# Nanobody replacements against a DUF2007 protein

The target is a DUF2007 domain-containing protein from an Acidimicrobiia bacterium.

Target sequence: MSDDIVEIARYFNIIEGEVACAQLRAEGINAYLKTDNAGGVHPELNFTRGARLMVLAADEERATQIVEAE

Starting nanobody binder, numbered sequentially: QVQLQESGGGLVQAGGSLRLSCTVSGRLPSASALGWFRQAAGKGREFVAAMFVGSEKTYHTDSVKGRFTISKDSAKNTMYLQMNSLKPEDTAVYYCAHDPYYGDPTIEERYENWGQGTQVTVSS

In silico complex, binder last:
Amino acid sequence: MSDDIVEIARYFNIIEGEVACAQLRAEGINAYLKTDNAGGVHPELNFTRGARLMVLAADEERATQIVEAE
Amino acid sequence: QVQLQESGGGLVQAGGSLRLSCTVSGRLPSASALGWFRQAAGKGREFVAAMFVGSEKTYHTDSVKGRFTISKDSAKNTMYLQMNSLKPEDTAVYYCAHDPYYGDPTIEERYENWGQGTQVTVSS
């Protein structure tokens, strides 16, 4: 079982990412949002680079199904 | 970094078929999308078709519905565009691209990685 951390989705709007992250956590998945703000030098650019939804590789398939559910 | 390479373009007579390929180097997030766009000479680039990486959900612009089919072979890291019943107005440079964002994959501005393009020319 892989312990690697993988990105399963990216959200242009960080609020959408926060909702998705909360959904995964409510389902018992260890999830967090990662912002890639050029090493912290340009924080004003965070929303243009999106919020990356990160999970364990072992949870990738289940997490993706939850995020994409209709 | 993700790299995309198109192939399969060429010259074909109206009514003919071509299959375009887009080979992906690198890992793509499962809730992201791969898409095809095209640009005719003197025109803006327009959306053709897209699909999500981790699912079978597909999108086609109206003018190609029923004629073009997008698909993928995950074992080969390759996306395809099967183009049937080709018309002269399908003549364009075709690009494959990756949309890293979860959302509407028909929106060109969300796509961040682009292939070099492959020319498709449909003669009458």

All structures and binding outcomes here come from computed predictions, not measurements.

## CDR1, CDR2 and the target's strand

Design 1. Binder A31 in CDR1 hydrogen-bonds backbone to backbone with target I8 and packs against A9; binder S55 in CDR2 grazes target E68. Should A31->G with S55->E be considered a predicted gain-of-binding variant?

Result: No, it loses heavily, and no reliable pose emerges. Glycine may loosen the strand pairing, or glutamate may repel target E68.

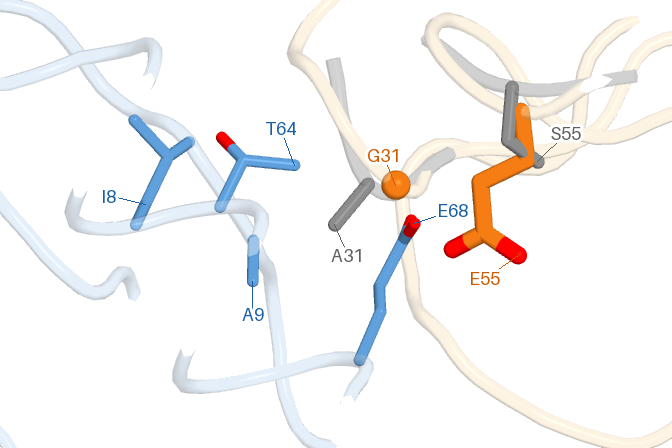
A31->G and S55->E overlaid on the earlier pose near target I8, A9 and E68, with old side chains gray, new ones orange and target residues blue. Each close-up shows one of several predicted models, with close polar atoms joined by dashes; the text counts only contacts that most of the models share.

Design 2. Binder Y101 in CDR3 lies against target R10, Y11 and F12. Were the binder to carry Y101->E, how would it fare?

Result: Likely far worse, with no dependable pose. A charged carboxylate is probably a poor substitute for a ring on this partly aromatic surface.

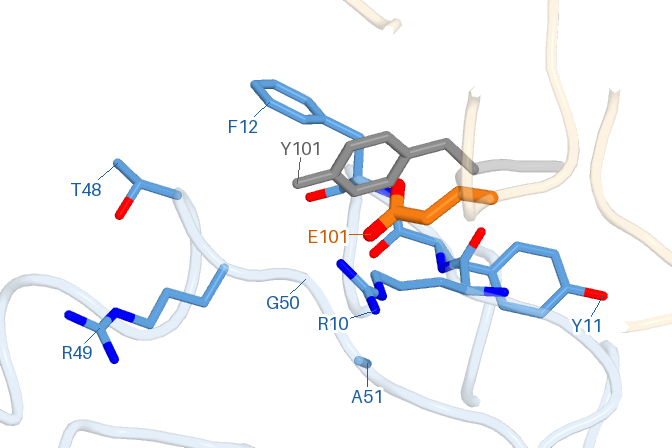
Y101->E overlaid on the earlier pose near target R10, Y11 and F12.

Design 3. Binder A31 and Y101 meet the target's strand at I8–A9 and R10–Y11. Is the predicted effect of A31->L with Y101->Q on affinity positive, negative or null?

Result: Strongly negative, and the pose is uncertain. Leucine may crowd the strand, while glutamine gives up the ring.

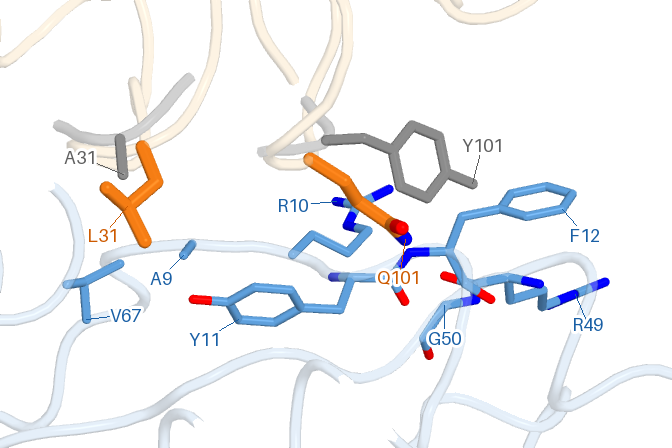
A31->L and Y101->Q overlaid on the earlier pose near target A9, R10 and F12.

Design 4. Binder G54 in CDR2 makes no stable contact, while Y101 covers target R10–F12. Does G54->V with Y101->F gain predicted binding?

Result: Yes, and this becomes the best design so far. V54 rests on target T64, F101 keeps the tyrosine's contacts and adds target R49, and binder A31 reaches target E68. Extra packing plausibly helps, though neither replacement can be credited alone.

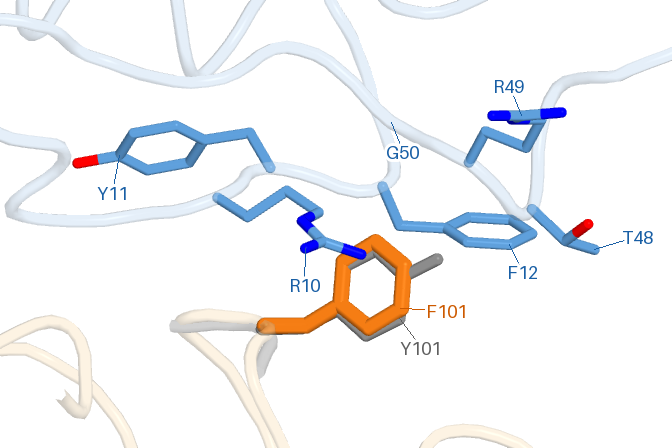
Y101->F beside target R10, Y11, F12 and R49.

## CDR3 and CDR1 between strand and helix

Design 5. Binder F101 contacts target R10–F12 and R49. Binder Y102 pairs its backbone with target R10 and packs against Y11 and helix residues V67 and E68. How would F101->L with Y102->S fare against the best design so far?

Result: Likely far worse, without a credible pose. Removing both rings probably strips away too much packing surface.

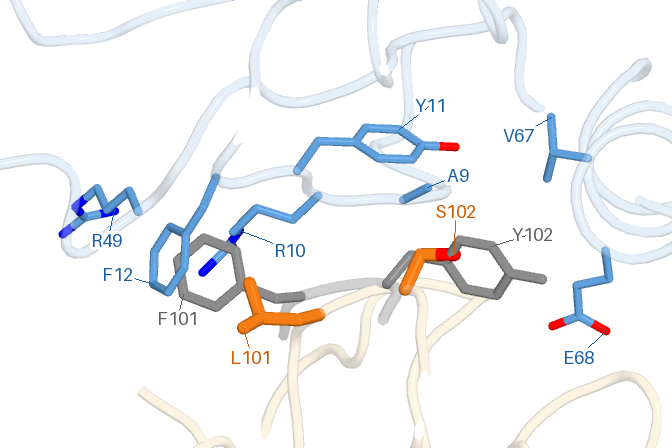
Y102->S and F101->L near target R10, Y11, F12 and V67.

Design 6. Binder S30 in CDR1 hydrogen-bonds to target T64 and, through its backbone, to I8. What is the predicted effect of S30->Y on affinity?

Result: Strongly negative. Y30 only brushes target I8, and binder R27 and P29 lose contacts with target V6 and E7. The ring seems too large for this spot between strand and helix.

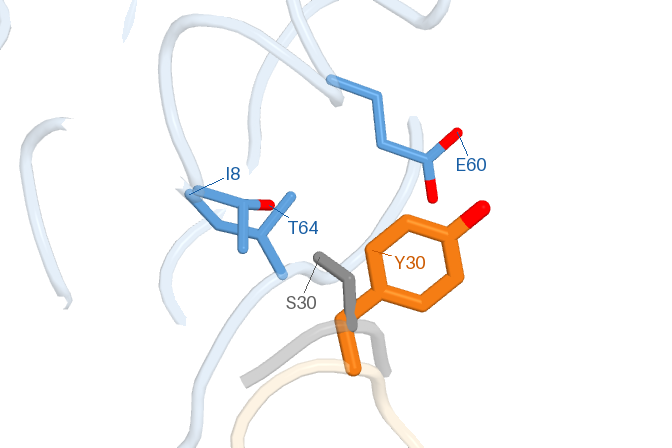
S30->Y near target I8, E60 and T64.

Design 7. In CDR3, binder P100 leans on target R10, and Y102 bridges the target's strand and helix. Is P100->I with Y102->H a predicted gain of binding?

Result: No, a large loss. H102 keeps the tyrosine's contacts, but I100 scarcely reaches target R10. Binder R27 leaves target V6 and E7, although binder S55 gains a hydrogen bond to target E68. Lost proline rigidity or the smaller, more polar ring could be responsible.

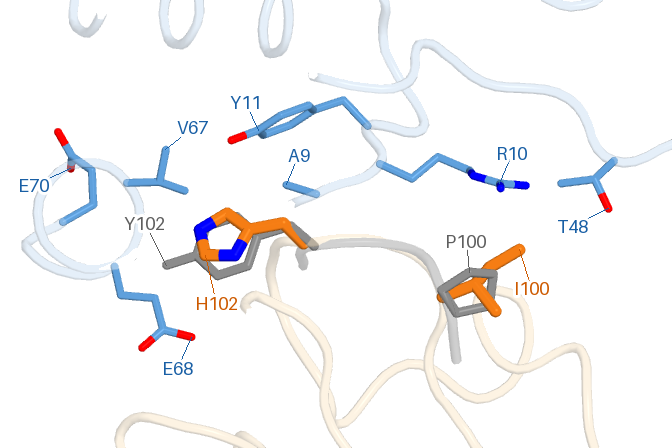
Y102->H and P100->I near target R10, Y11, V67 and E68.

Design 8. Binder R27 in CDR1 touches target V6, hydrogen-bonds to E7's backbone and forms a salt bridge with E60; binder F101 covers target R10–F12 and R49. How would R27->K with F101->V fare?

Result: Likely far worse, with no trustworthy pose. Lysine preserves the charge, so the missing ring is the likelier, though unproven, cause.

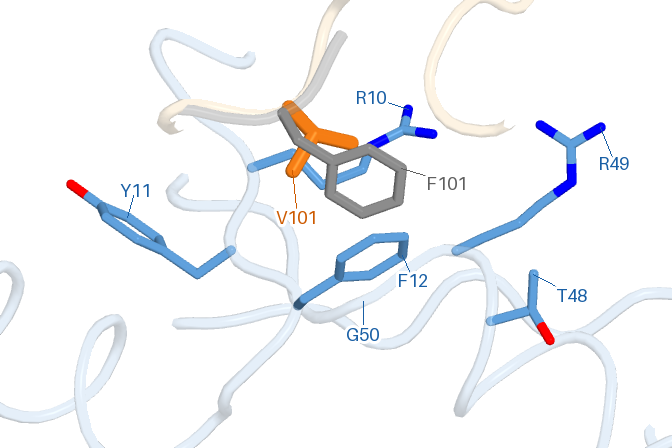
F101->V near target R10, Y11, F12 and R49.

Design 9. Binder S30 hydrogen-bonds to target I8 and T64. Is S30->I expected to raise affinity, lower it or leave it unchanged?

Result: To lower it sharply, leaving the pose unresolved. Isoleucine's branched side chain cannot hydrogen-bond and, like tyrosine, may crowd the site.

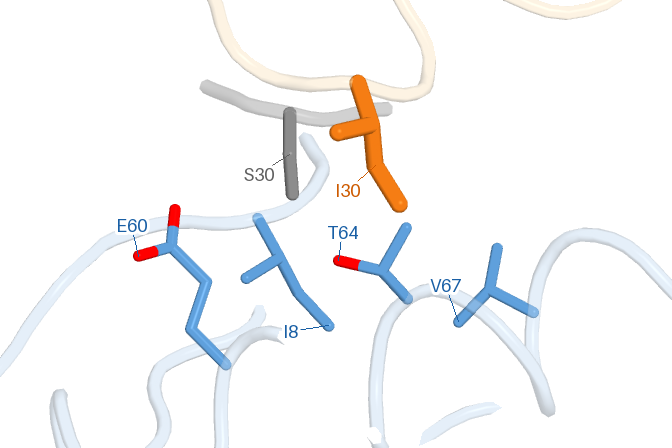
S30->I near target I8, E60 and T64.

## The helix face and the patch around F12

Design 10. Binder R27 contacts target V6, E7 and E60, and binder V54 rests on target T64. Does R27->I with V54->M gain predicted binding?

Result: No, binding is about neutral, and neither replacement is kept. I27 makes no lasting contact, while M54 spreads over target E60, E61 and T64. Binder S30 and S55 gain hydrogen bonds to target E60 and E68, respectively. Either R27 contributes little or these gains offset its loss.

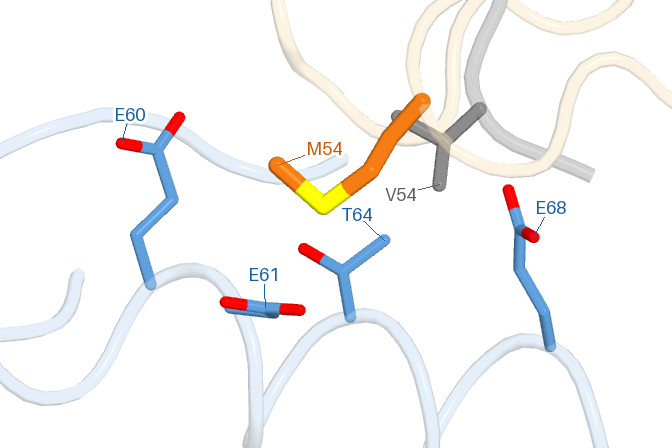
V54->M beside target E60, E61 and T64.

Design 11. Binder R110 in CDR3 packs against F12 in a target loop. Were the binder to carry R110->Y, how would it fare?

Result: Likely better, and the replacement is carried forward. Y110 touches the same residue, so the contacts alone do not explain the gain. A ring may suit F12 better, and removing a positive charge near target R49 may help.

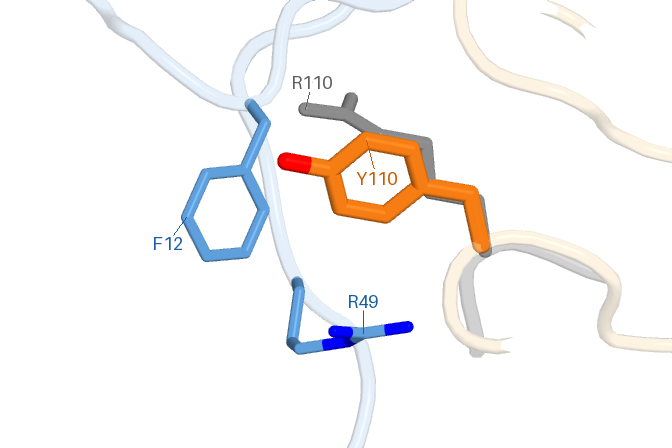
R110->Y near target F12 and R49.

Design 12. Binder S30 hydrogen-bonds to target I8 and T64, and binder Y110 lies on target F12. What is the predicted effect of S30->R with Y110->D?

Result: Strongly negative. R30 forms a salt bridge with target E60, and binder S55 bonds to target E68, but serine's hydrogen bonds disappear and D110 loses touch with the target. The new bonds apparently cannot cover these losses.

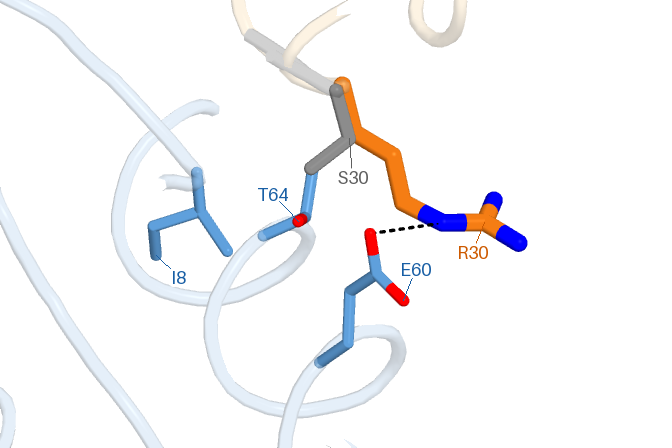
S30->R near target I8, E60 and T64.

## CDR1 and CDR3 along the strand

Design 13. Binder P29 in CDR1 sits on target E7 and I8, and S30 bonds to target I8 and T64. Should P29->I with S30->N be considered a predicted gain-of-binding variant?

Result: Yes, and both are kept. I29 extends along target E7–R10, N30 hydrogen-bonds to target E60 and T64, and binder S55's backbone bonds to target E68. Binder R27 releases target V6 and E7, and binder P100 releases target R10. Broader strand packing and a compact polar side chain at 30 plausibly outweigh this, though their shares are unknown.

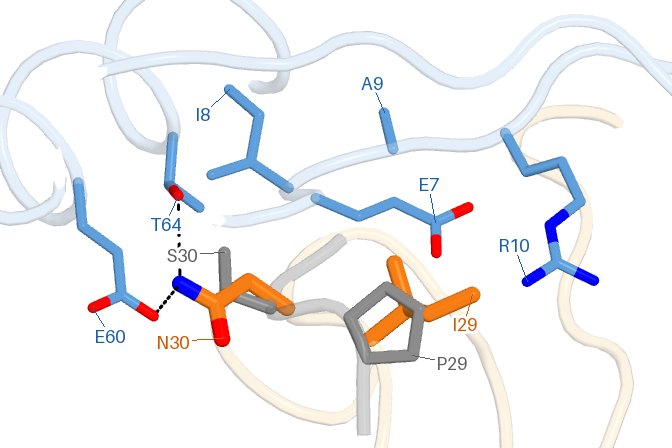
S30->N and P29->I beside target E7–R10, E60 and T64.

Design 14. Binder V54 rests on target T64, and F101 covers target R10–F12 and R49. How would V54->K with F101->V compare with the best design so far?

Result: Likely far worse. K54 still touches target T64 and adds a salt bridge to E61, but V101 only skims target R10 and F12. Binder I29 loses target R10, and binder E112 loses its salt bridge to target R49. Suspicion again falls on the lost ring.

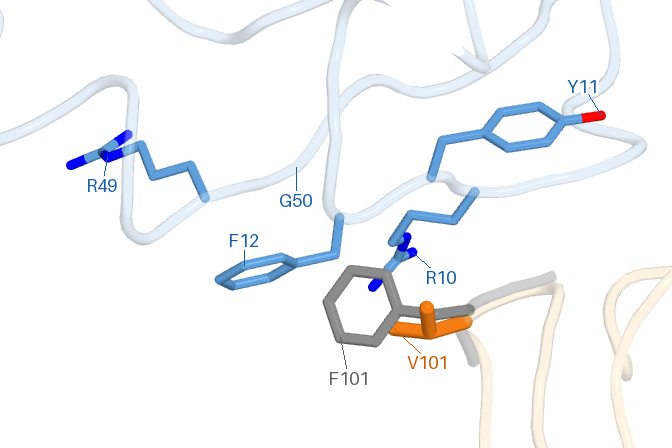
F101->V near target R10, F12 and R49.

Design 15. Binder A31 pairs with target I8 and touches A9 and E68; binder Y102 pairs with target R10 and touches Y11, V67 and E68. Is the predicted effect of A31->Y with Y102->I positive, negative or null?

Result: Strongly negative, with no convincing pose. Tyrosine may overfill alanine's space, and isoleucine may not span strand and helix.

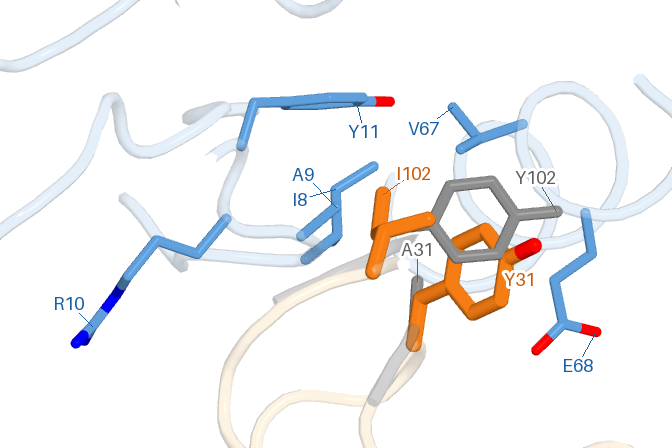
Y102->I and A31->Y near target I8, R10, Y11 and V67.

Design 16. Binder I29 lies along target E7–R10. Does I29->K gain predicted binding?

Result: No, it loses heavily. K29 leaves the strand and just grazes target E60, to which binder N30 no longer hydrogen-bonds. New contacts from binder V54 and E112 to target E68 and R10 do not compensate. This position appears to need nonpolar packing.

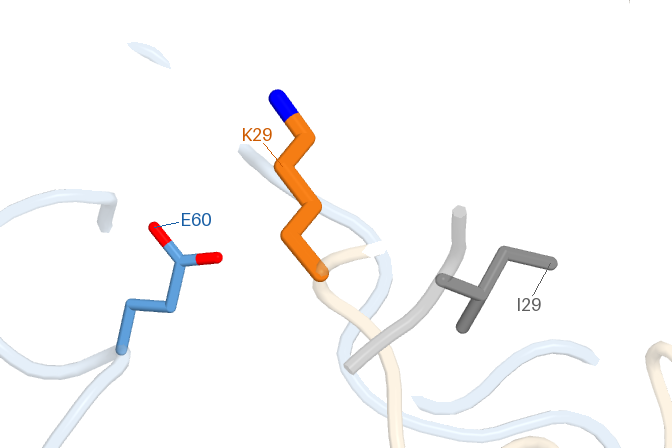
I29->K near target E60, with the old binder overlaid on the new pose.

Design 17. Binder Y102 pairs with target R10 and packs against Y11, V67 and E68. Were the binder to carry Y102->F, how would it fare?

Result: Likely on par, so tyrosine stays. F102 makes the same contacts, suggesting that the hydroxyl adds little.

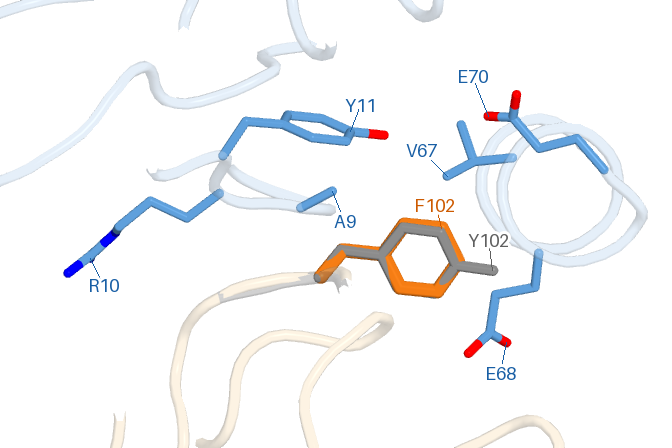
Y102->F beside target R10, Y11, V67 and E68.

## What the target wants from a binder

The best overall is design 13, carrying P29->I, S30->N, G54->V, Y101->F and R110->Y. It has a confidently modelled interface and is predicted to bind far better than the start.

Final sequence: QVQLQESGGGLVQAGGSLRLSCTVSGRLINASALGWFRQAAGKGREFVAAMFVVSEKTYHTDSVKGRFTISKDSAKNTMYLQMNSLKPEDTAVYYCAHDPFYGDPTIEEYYENWGQGTQVTVSS

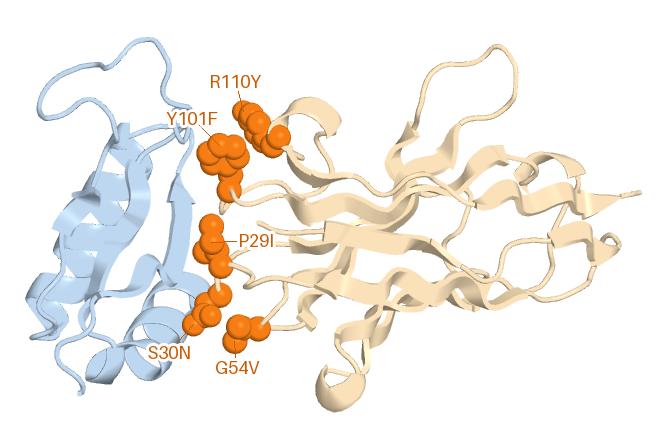
The final complex, with the target pale blue, the binder pale orange and side chains that differ from the start as orange spheres.

The predictions favor backbone pairing from binder positions 31 and 102 to target I8 and R10, surrounded by close packing. In CDR3 they favor aromatic side chains: at 101 over target R10–F12 and R49, at 102 against target Y11 and V67 (tyrosine or phenylalanine), and at 110 on target F12.

In CDR1 they favor a nonpolar residue at 29 along the strand, a compact hydrogen-bonding one at 30 facing target T64, and alanine at 31, although 31 is never varied alone. In CDR2, valine or perhaps methionine at 54 suits the target's helix, while CDR1's R27 looks negotiable.

They disfavor bulky or branched side chains at 30, lysine at 29 and loss of the ring at 101. New salt bridges to the target's acidic helix do not rescue designs that give up aromatic packing.